# Nanobody mutations at a loop-rich site on a formylglycine-generating enzyme family protein

A tryptophan in a surface loop marks this site on a formylglycine-generating enzyme family protein from uncultured Thiodictyon sp., where arginines lie among hydrophobic side chains. All structures and binding effects described here are computed, not measured.

Target sequence: MGYAIKSDRLLGGAPAATTANQPVANMDWTRASDACKHLGADAGLPTEAQWEYAARGGSQDAYPFPSDLAELCGYANGAGNERPEWAIRNKECSDPFKDAAPVGRFPPNSLGLYDMHGNLWEWVLDAGGNGAYADRGPDPTAEPLSTGPEWKTRVLRGGSFGDTPLRLRSAIRNWRMQQLQYPIIGFRCVRGAGRQPNP

Starting nanobody: QVQLQESGGGVVGPGGSLRLACAFSGRIFDNLQLAWFRQTPGEERDFVAAIDVFFGLTSYGDFVEGRFTITRDNAKNTVNLQMNFLKPEDTADYYCAARDISEPSDDFQYWGQGTQVTVSS

Predicted starting complex, target first:
């Protein structure tokens, strides 16, 4: 576990990172959630609502930074012109990172948060899919209502180093089975309402 | 798992047109990139065209020179390749392929059986 969260109700300043400052990936949802809970009594994965609020930094635009395609590679690690010809990519710029970049190599947003767009998809607390929608309560900071053992899918946010600009937007959502691990999925931890203290 | 089935191949004279279709199914459609490749026996596969299923973004191989257009039909879960101004050198087996763009590899994981296009004088 390579970092700590100090902000009440805000996401941590950066994704979870190794001691070599690489974002932690290849952890399934349960392990990521448990890793966050070990940071403190009220620590955990962010809800989707908390994540998106933090990513937007007060903006309702697609990004909290300029959306000119030629400039995006200066703000986020996505799929740029360094990719093969068959990759659907931003052809107007390149970035030096074909894979995950070290944490914090791009400018933070107005809330001081790093890597909210691109680099790795990030697990959030919310369940995905049709069943998850039906179980979600009105409180955006609350634990999803359906947490039974049959529940298999969790929401991802932010996009990864392999994604086009459209998949790096603040509003973009994805889903994966919670027991699977992927090299392009990481997480960050948050402190906030709705978490139970550790005994 | 993504399943792919091509159709629309056939024989046409030089300068003619054909329209290939690739029907796809599976759970990972919002992360899918579909592509057409072509291959003649004994040669490496050539990239023809690709489309992001969810957003409709496209890319083309250089040899296409504006002659081919890849499009999607989300209602039918198909991706189409309109091929115009066909030349004898376009004769090949054409394959639909798909990748999950959330994977770090740029390799395509899913392949169709192929459809033959022959451009003959």
């Amino acid at each position: 576990m390579g970092y700590a969260i100090k902000s009440d109700r805000l996401l941590g300043g950066a994704p979870a990172a190794t001691t070599a400052n690489q974002p932690v990936a290849n952890m399934d949802w349960t392990r990521a959630s448990d890793a966050c809970k070990h940071l403190g009594a009220d620590a955990g994965l962010p809800t989707e609502a908390q994540w998106e609020y933090a990513a937007r930094g007060g903006s309702q635009d697609a990004y909290p930074f300029p959306s000119d395609l030629a400039e995006l590679c200066g703000y986020a690690n996505g799929a740029g012109n360094e990719r093969p010809e068959w990759a659907i990519r931003n052809k107007e710029c390149s970035d030096p990172f074909k894979d995950a970049a070290p944490v914090g190599r791009f400018p933070p947003n107005s809330l001081g948060l790093y890597d909210m767009h691109g680099n790795l998809w990030e697990w959030v607390l919310d369940a995905g899919g049709n069943g998850a929608y039906a179980d979600r309560g009105p409180d955006p900071t609350a634990e999803p209502l359906s947490t039974g053992p049959e529940w298999k899918t969790r929401v991802l946010r932010g996009g990864s180093f392999g994604d086009t600009p459209l998949r790096l937007r603040s509003a973009i959502r994805n889903w994966r089975m919670q027991q699977l691990q992927y090299p392009i999925i990481g997480f960050r931890c948050v402190r906030g309402a709705g978490r139970q203290p550790n005994p | 798992q993504v399943q792919l089935q091509e159709s629309g191949g056939g024989v046409v004279g030089p300068g003619g047109s054909l329209r290939l279709a690739c029907a796809f199914s599976g759970r990972i459609f919002d992360n899918l990139q579909l592509a057409w490749f072509r291959q003649t026996p004994g040669e490496e596969r050539d990239f023809v065209a690709a489309i992001d299923v969810f957003f409709g973004l496209t890319s083309y191989g250089d040899f296409v020179e504006g002659r081919f257009t890849i499009t999607r039909d989300n209602a039918k879960n198909t991706v189409n390749l309109q091929m115009n101004f066909l030349k004898p050198e376009d004769t090949a087996d054409y394959y639909c392929a798909a990748r999950d763009i959330s994977e770090p590899s740029d390799d395509f994981q899913y392949w169709g059986q192929g459809t033959q296009v022959t451009v003959s004088s």

Numbering is sequential along each chain and follows no antibody scheme. Initially, binder Phe47, Asp106 and Phe108 gather around that tryptophan, target Trp86. The starting nanobody is the first working design, and each mutant is made from and compared with the current one.

## F55V

The CDR2 mutation F55V is predicted to weaken binding and is dropped. Binder Phe55 rests against target Leu166, Arg167 and Ile172, whereas the valine mutant cannot be placed with confidence. A short, branched side chain probably covers too little of this patch.

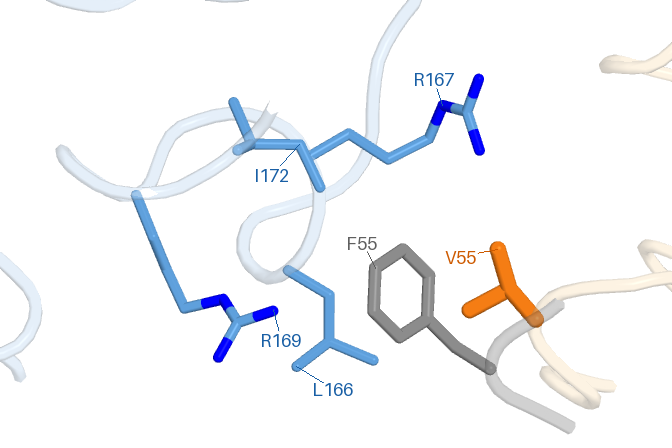
F55V beside target Leu166, Arg167 and Ile172, with the old side chain gray, the new one orange and target residues blue. Throughout, dashed lines are the polar contacts of just the one model drawn; the description keeps to bonds found in a majority of the models.

## Q33E/I101P

Q33E/I101P, in CDR1 and CDR3, comes out behind in the prediction and is discarded. Binder Gln33 hydrogen-bonds to the target Trp86 backbone and lies against Ile88, while binder Ile101 only grazes the target. No reliable pose emerges. Either the new charge or the proline's rigidity could be responsible.

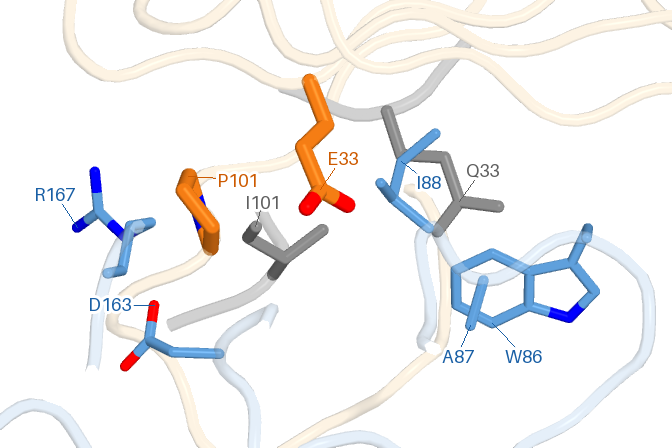
Q33E/I101P with target Trp86, Ile88, Asp163 and Arg167.

## D30N

With D30N in CDR1, predicted binding is essentially unchanged, and the working design stands. Binder Asp30 skims target Arg167, Asn174 and Trp175. The asparagine is just as loosely placed near target Arg136, Asn174, Trp175 and Arg176, so the charge seems to matter little here.

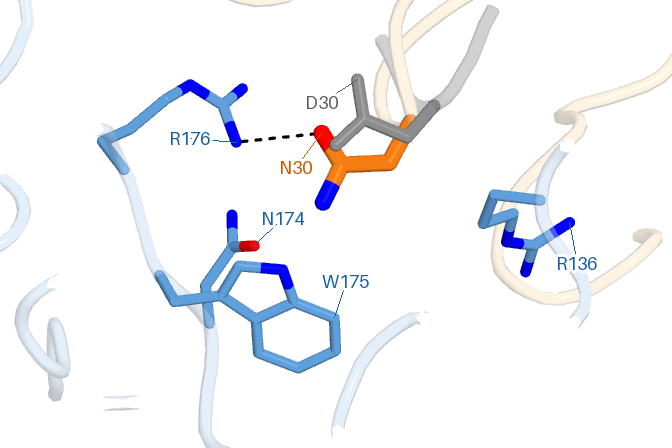
D30N near target Arg136, Asn174, Trp175 and Arg176, with the old binder laid onto the new pose.

## D30N/D107G

Pairing D30N with the CDR3 mutation D107G is predicted to strengthen binding, and both enter the working design. Binder Asn30 now makes a backbone hydrogen bond with target Arg167, hydrogen-bonds to Asn174 and leans on Trp175. Binder Asp107 has no steady contact, and its replacement only brushes target Trp86.

Elsewhere, binder Phe29 gains packing against target Arg176 and binder Arg99 against Trp86, while binder Asp106 loses its hold on target Pro84 and Trp86. Glycine may let the loop settle differently. Since D30N alone is neutral, the gain appears to need D107G, by itself or in combination.

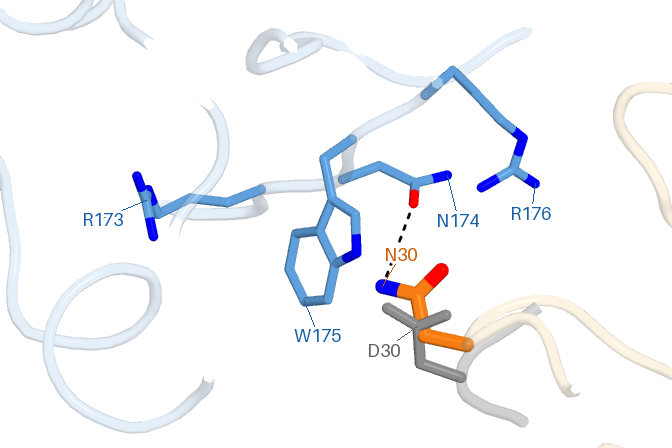
D30N in the double mutant, with target Arg173, Asn174, Trp175 and Arg176.

## D106E

D106E in CDR3 comes out level in the prediction and is not kept. Binder Asp106 is by now only lightly in touch with target Arg83 and Trp86, and glutamate merely skirts Trp86. Binder Phe29 loses its packing on target Arg176. Extending the same charge by one carbon brings no evident benefit.

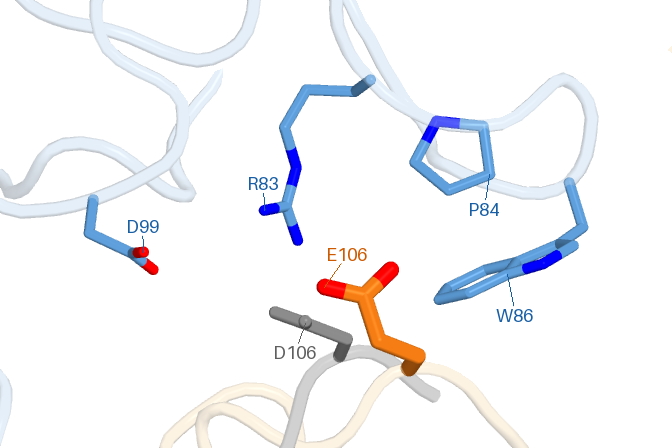
D106E with target Arg83, Pro84, Trp86 and Asp99.

## F29M/L57Y

F29M/L57Y, in CDR1 and CDR2, is predicted to weaken binding greatly and is rejected. In the working design, binder Phe29 meets target Arg176, and binder Leu57 fits among target Ile88, Thr164 and Leu166. The mutant has no dependable pose. Tyrosine may crowd the leucine's niche, but its effect cannot be separated from the loss of the Phe29 ring.

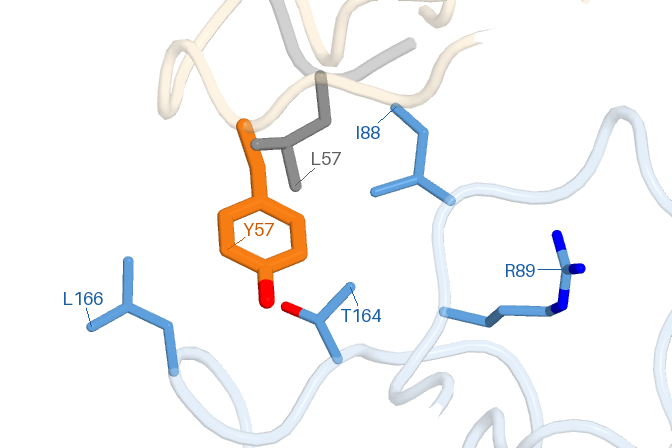
L57Y with target Ile88, Arg89, Thr164 and Leu166.

## S59Y/R99F

The prediction puts S59Y/R99F, in CDR2 and CDR3, far behind, so neither mutation is retained. Binder Ser59 sits lightly along the target loop from Glu85 to Lys91. Binder Arg99 lies against target Trp86, close to the like-charged Arg83. Although phenylalanine would remove that repulsion, the mutant's placement is uncertain. Added bulk at 59 or loss of the arginine could explain the result.

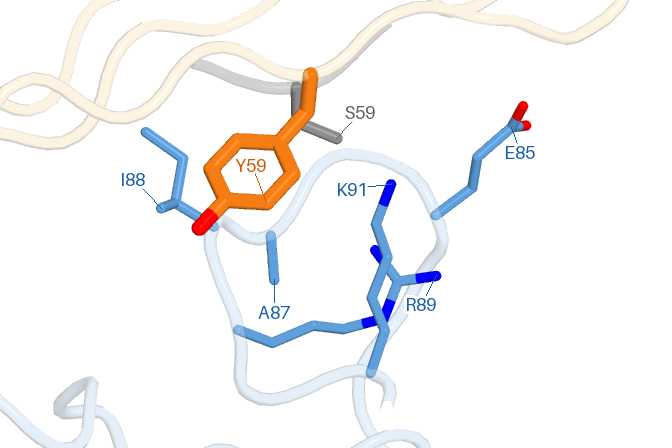
S59Y laid onto the earlier design's pose, with target Glu85, Ile88, Arg89 and Lys91.

## A50F/F55M

The CDR2 pair A50F/F55M comes out behind in the prediction and is set aside. Binder Ala50 abuts target Ile88, and binder Phe55 covers target Leu166, Arg167 and Ile172. With no trustworthy model of the mutant complex, crowding at 50 and loss of the flat ring at 55 both remain plausible causes.

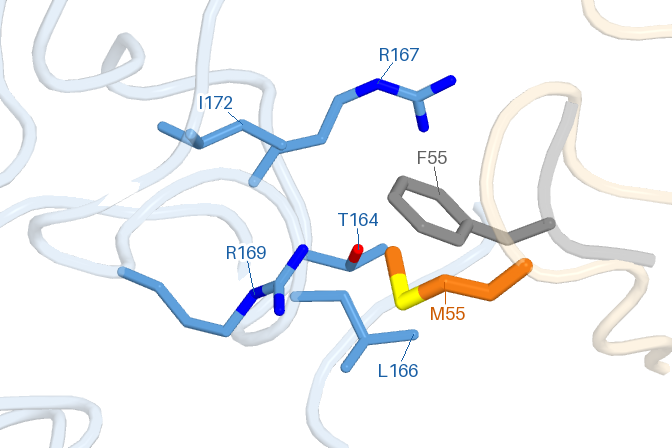
F55M laid onto the earlier design's pose, with target Leu166, Arg167 and Ile172.

## D52M

D52M in CDR2 is predicted to weaken binding sharply, and the aspartate stays. Binder Asp52 forms a salt bridge with target Arg167, which uncharged methionine cannot supply. The mutant finds no convincing pose, suggesting that this charge pair helps anchor CDR2.

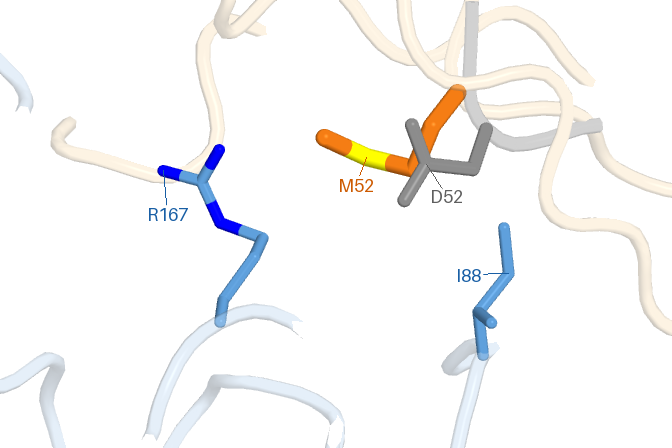
D52M with target Ile88 and Arg167.

## F55P

F55P in CDR2 falls far behind in the prediction and is dropped. It removes the ring that covers target Leu166, Arg167 and Ile172, and the complex is no longer confidently modelled. Proline, like valine, offers less surface, and it may also distort the loop backbone.

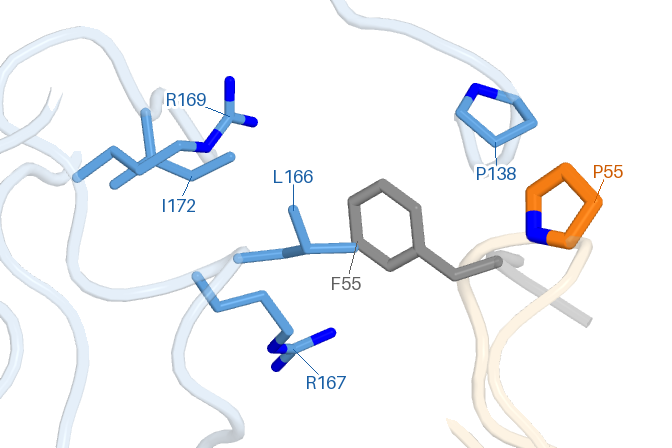
F55P with target Pro138, Leu166, Arg167 and Ile172.

## F54Y/D100E

F54Y/D100E, in CDR2 and CDR3, leaves predicted binding about the same and is not adopted. Binder Phe54 only grazes target Arg167, and tyrosine adds faint contact with target Arg136 and Gly137. Binder Glu100 preserves the aspartate's salt bridge to target Arg176, which may be why the longer acid is tolerated.

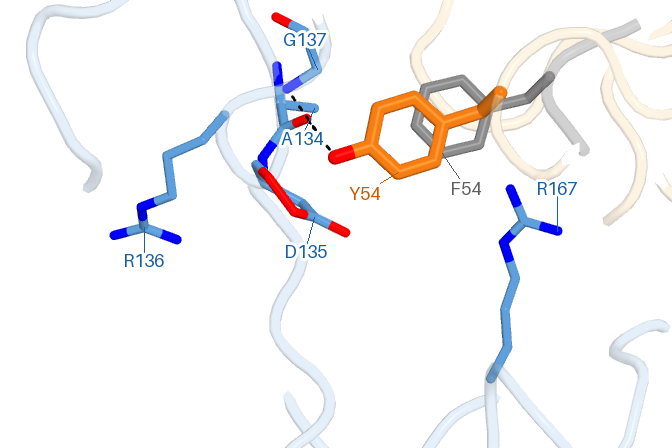
F54Y with target Arg136, Gly137 and Arg167.

## I101Y

The prediction for I101Y in CDR3 is level with the working design, which stays. Isoleucine and tyrosine both make only glancing contact around target Gly162, Arg167 and Ile184, so the larger ring apparently finds nothing to fill. Binder Asn31 gains a hydrogen bond to target Asn174, while binder Asn30 loses its packing on target Trp175.

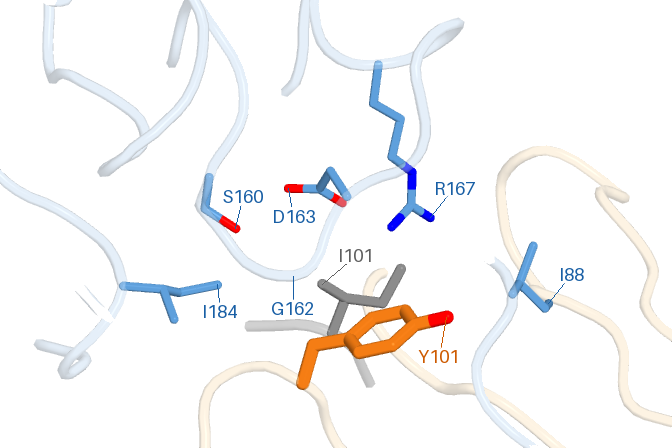
I101Y with target Ile88, Gly162, Arg167 and Ile184.

## Q33Y/D52V

Q33Y/D52V, in CDR1 and CDR2, comes out far behind in the prediction and is discarded. Binder Gln33 lies against target Ile88, and binder Asp52 pairs with target Arg167. The mutant cannot be positioned reliably. Losing the salt bridge is a likely cause, as with D52M, although the bulky tyrosine may contribute.

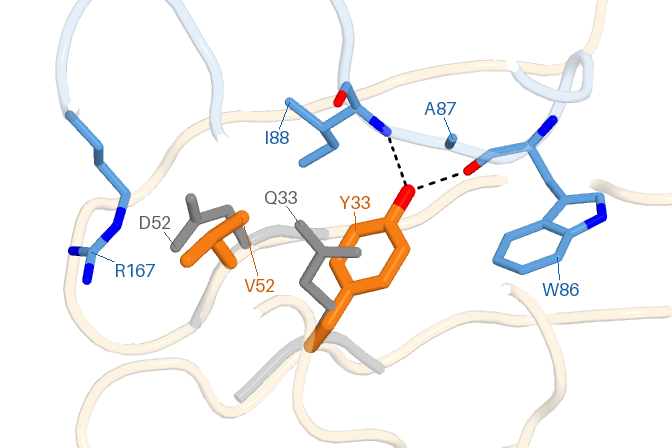
Q33Y/D52V with target Trp86, Ala87, Ile88 and Arg167.

## I101P

On its own, I101P in CDR3 makes little difference to predicted binding and is not carried forward. Proline, like isoleucine, scarcely reaches target Gly162 and Ile184. This tolerance points to Q33E as the liability in Q33E/I101P, though the working design has since changed.

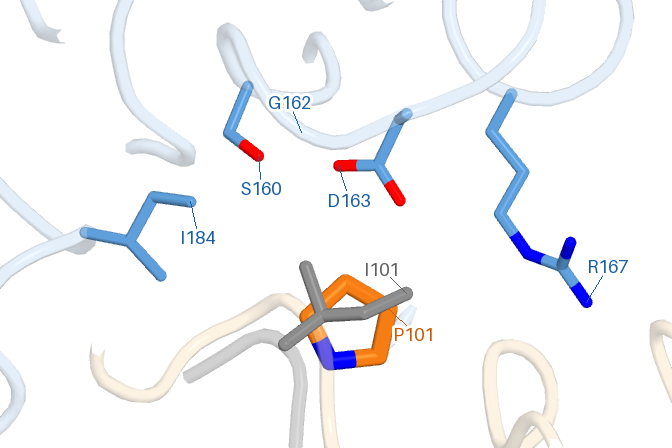
I101P with target Gly162, Asp163, Arg167 and Ile184.

## A50L

A50L in CDR2 is predicted to weaken binding, so alanine remains. The methyl group of binder Ala50 already touches target Ile88, and the leucine mutant yields no secure pose. Together with A50F/F55M, this suggests a space too tight for a large side chain, even a hydrophobic one.

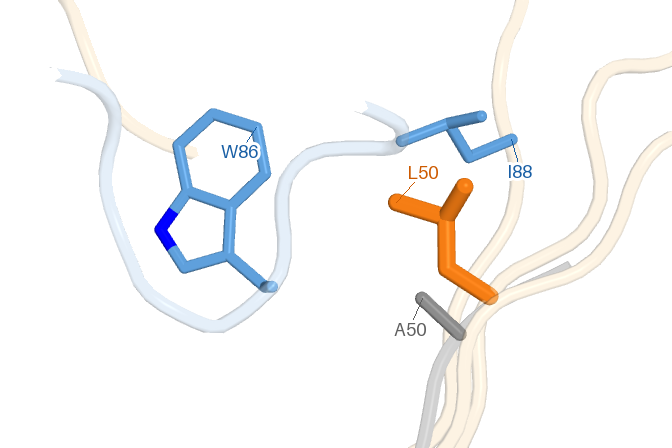
A50L with target Trp86 and Ile88.

## P104W

P104W in CDR3 comes out ahead in the prediction and joins the working design. Binder Pro104 rests only on target Pro183. Tryptophan spreads across target Arg83, Phe161, Gly162 and Ile184 and hydrogen-bonds to target Asp99. The broad indole probably helps by covering surface beyond the proline's reach.

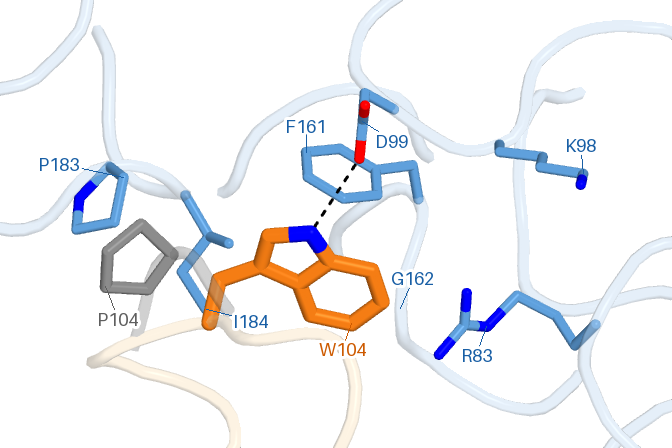
P104W with target Arg83, Asp99, Phe161, Gly162, Pro183 and Ile184.

## F108I

The CDR3 mutation F108I is predicted to weaken binding and is rejected. Both side chains contact target Trp86. Binder Asp106 even regains packing on target Pro84 and Trp86, and binder Arg99 is no longer close to target Arg83. These contacts do not explain the loss, though an aromatic ring may fit the tryptophan better than a branched chain.

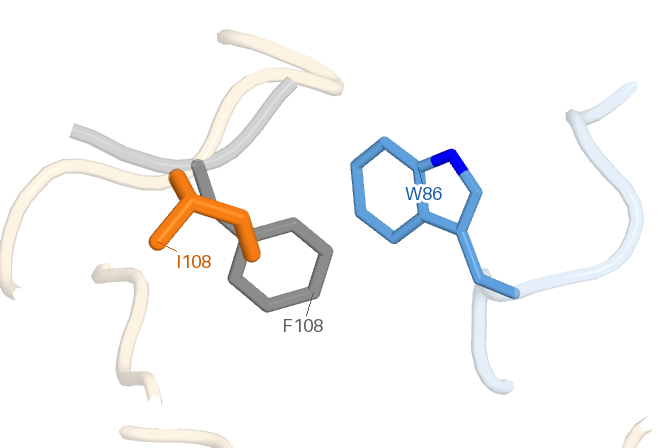
F108I with target Trp86.

## S102L

S102L in CDR3 is predicted to strengthen binding greatly and is kept. Binder Ser102 hydrogen-bonds to target Arg176 and touches Tyr182 and Ile184. Leucine instead nestles against target Trp121, Leu156 and Arg176. New packing also joins binder Ile101 to target Arg167, binder Glu103 to target Tyr182, and binder Trp104 to target Pro183.

In exchange, binder Asn30 and Trp104 lose their hydrogen bonds to target Asn174 and Asp99, respectively, and binder Phe37 loses its packing on target Trp86. Burying hydrophobic surface appears to outweigh these losses.

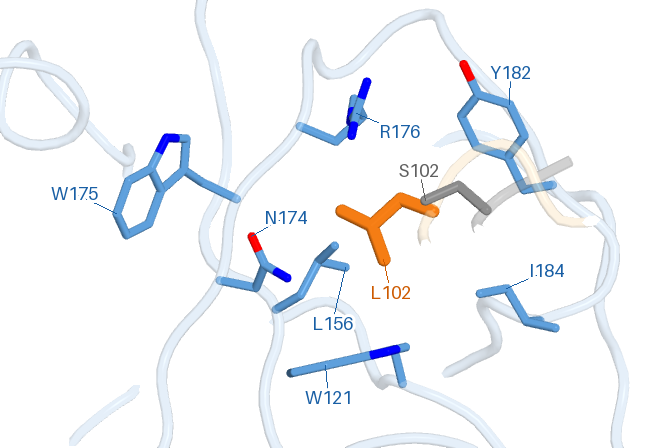
S102L with target Trp121, Leu156, Arg176, Tyr182 and Ile184.

## D30N/S102L/P104W/D107G

The best design overall carries D30N/S102L/P104W/D107G. It comes out far ahead of the starting nanobody in the prediction, with a confidently modelled interface.

Final sequence: QVQLQESGGGVVGPGGSLRLACAFSGRIFNNLQLAWFRQTPGEERDFVAAIDVFFGLTSYGDFVEGRFTITRDNAKNTVNLQMNFLKPEDTADYYCAARDILEWSDGFQYWGQGTQVTVSS

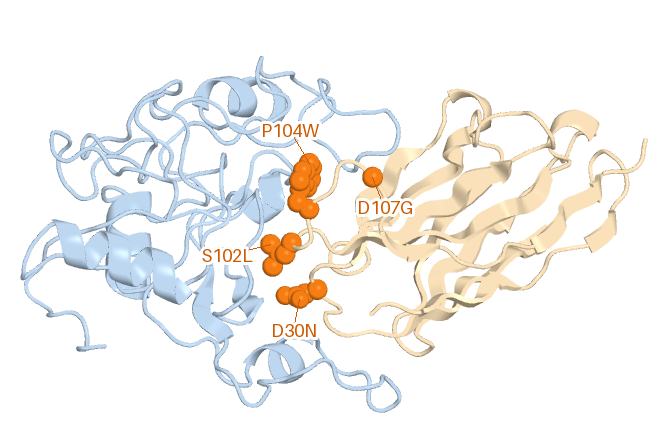
The final complex, with the target pale blue, the binder pale orange and side chains that differ from the start as orange spheres.

## What the target wants from a binder

The predictions favor hydrophobic reach from CDR3: leucine at binder position 102 against target Trp121 and Leu156, and tryptophan at 104 across target Phe161, Pro183 and Ile184. They also favor keeping binder Phe55 over target Leu166 and Arg167, and binder Phe108 on target Trp86. Smaller aliphatic replacements for these rings fare worse.

The target's arginines are best met by acids, with binder Asp52 facing Arg167 and either aspartate or glutamate at binder position 100 facing Arg176. Binder Asn30 and Gly107 are favored as a pair, while positions 54, 101 and 106 tolerate the substitutions tried without gaining from them.

Around target Ile88, the predictions favor the existing fit of binder Gln33, Ala50, Leu57 and Ser59, although only position 50 is tested alone. The changes to avoid are added bulk in that cluster, loss of the acid at 52, and loss of the rings at 55 and 108.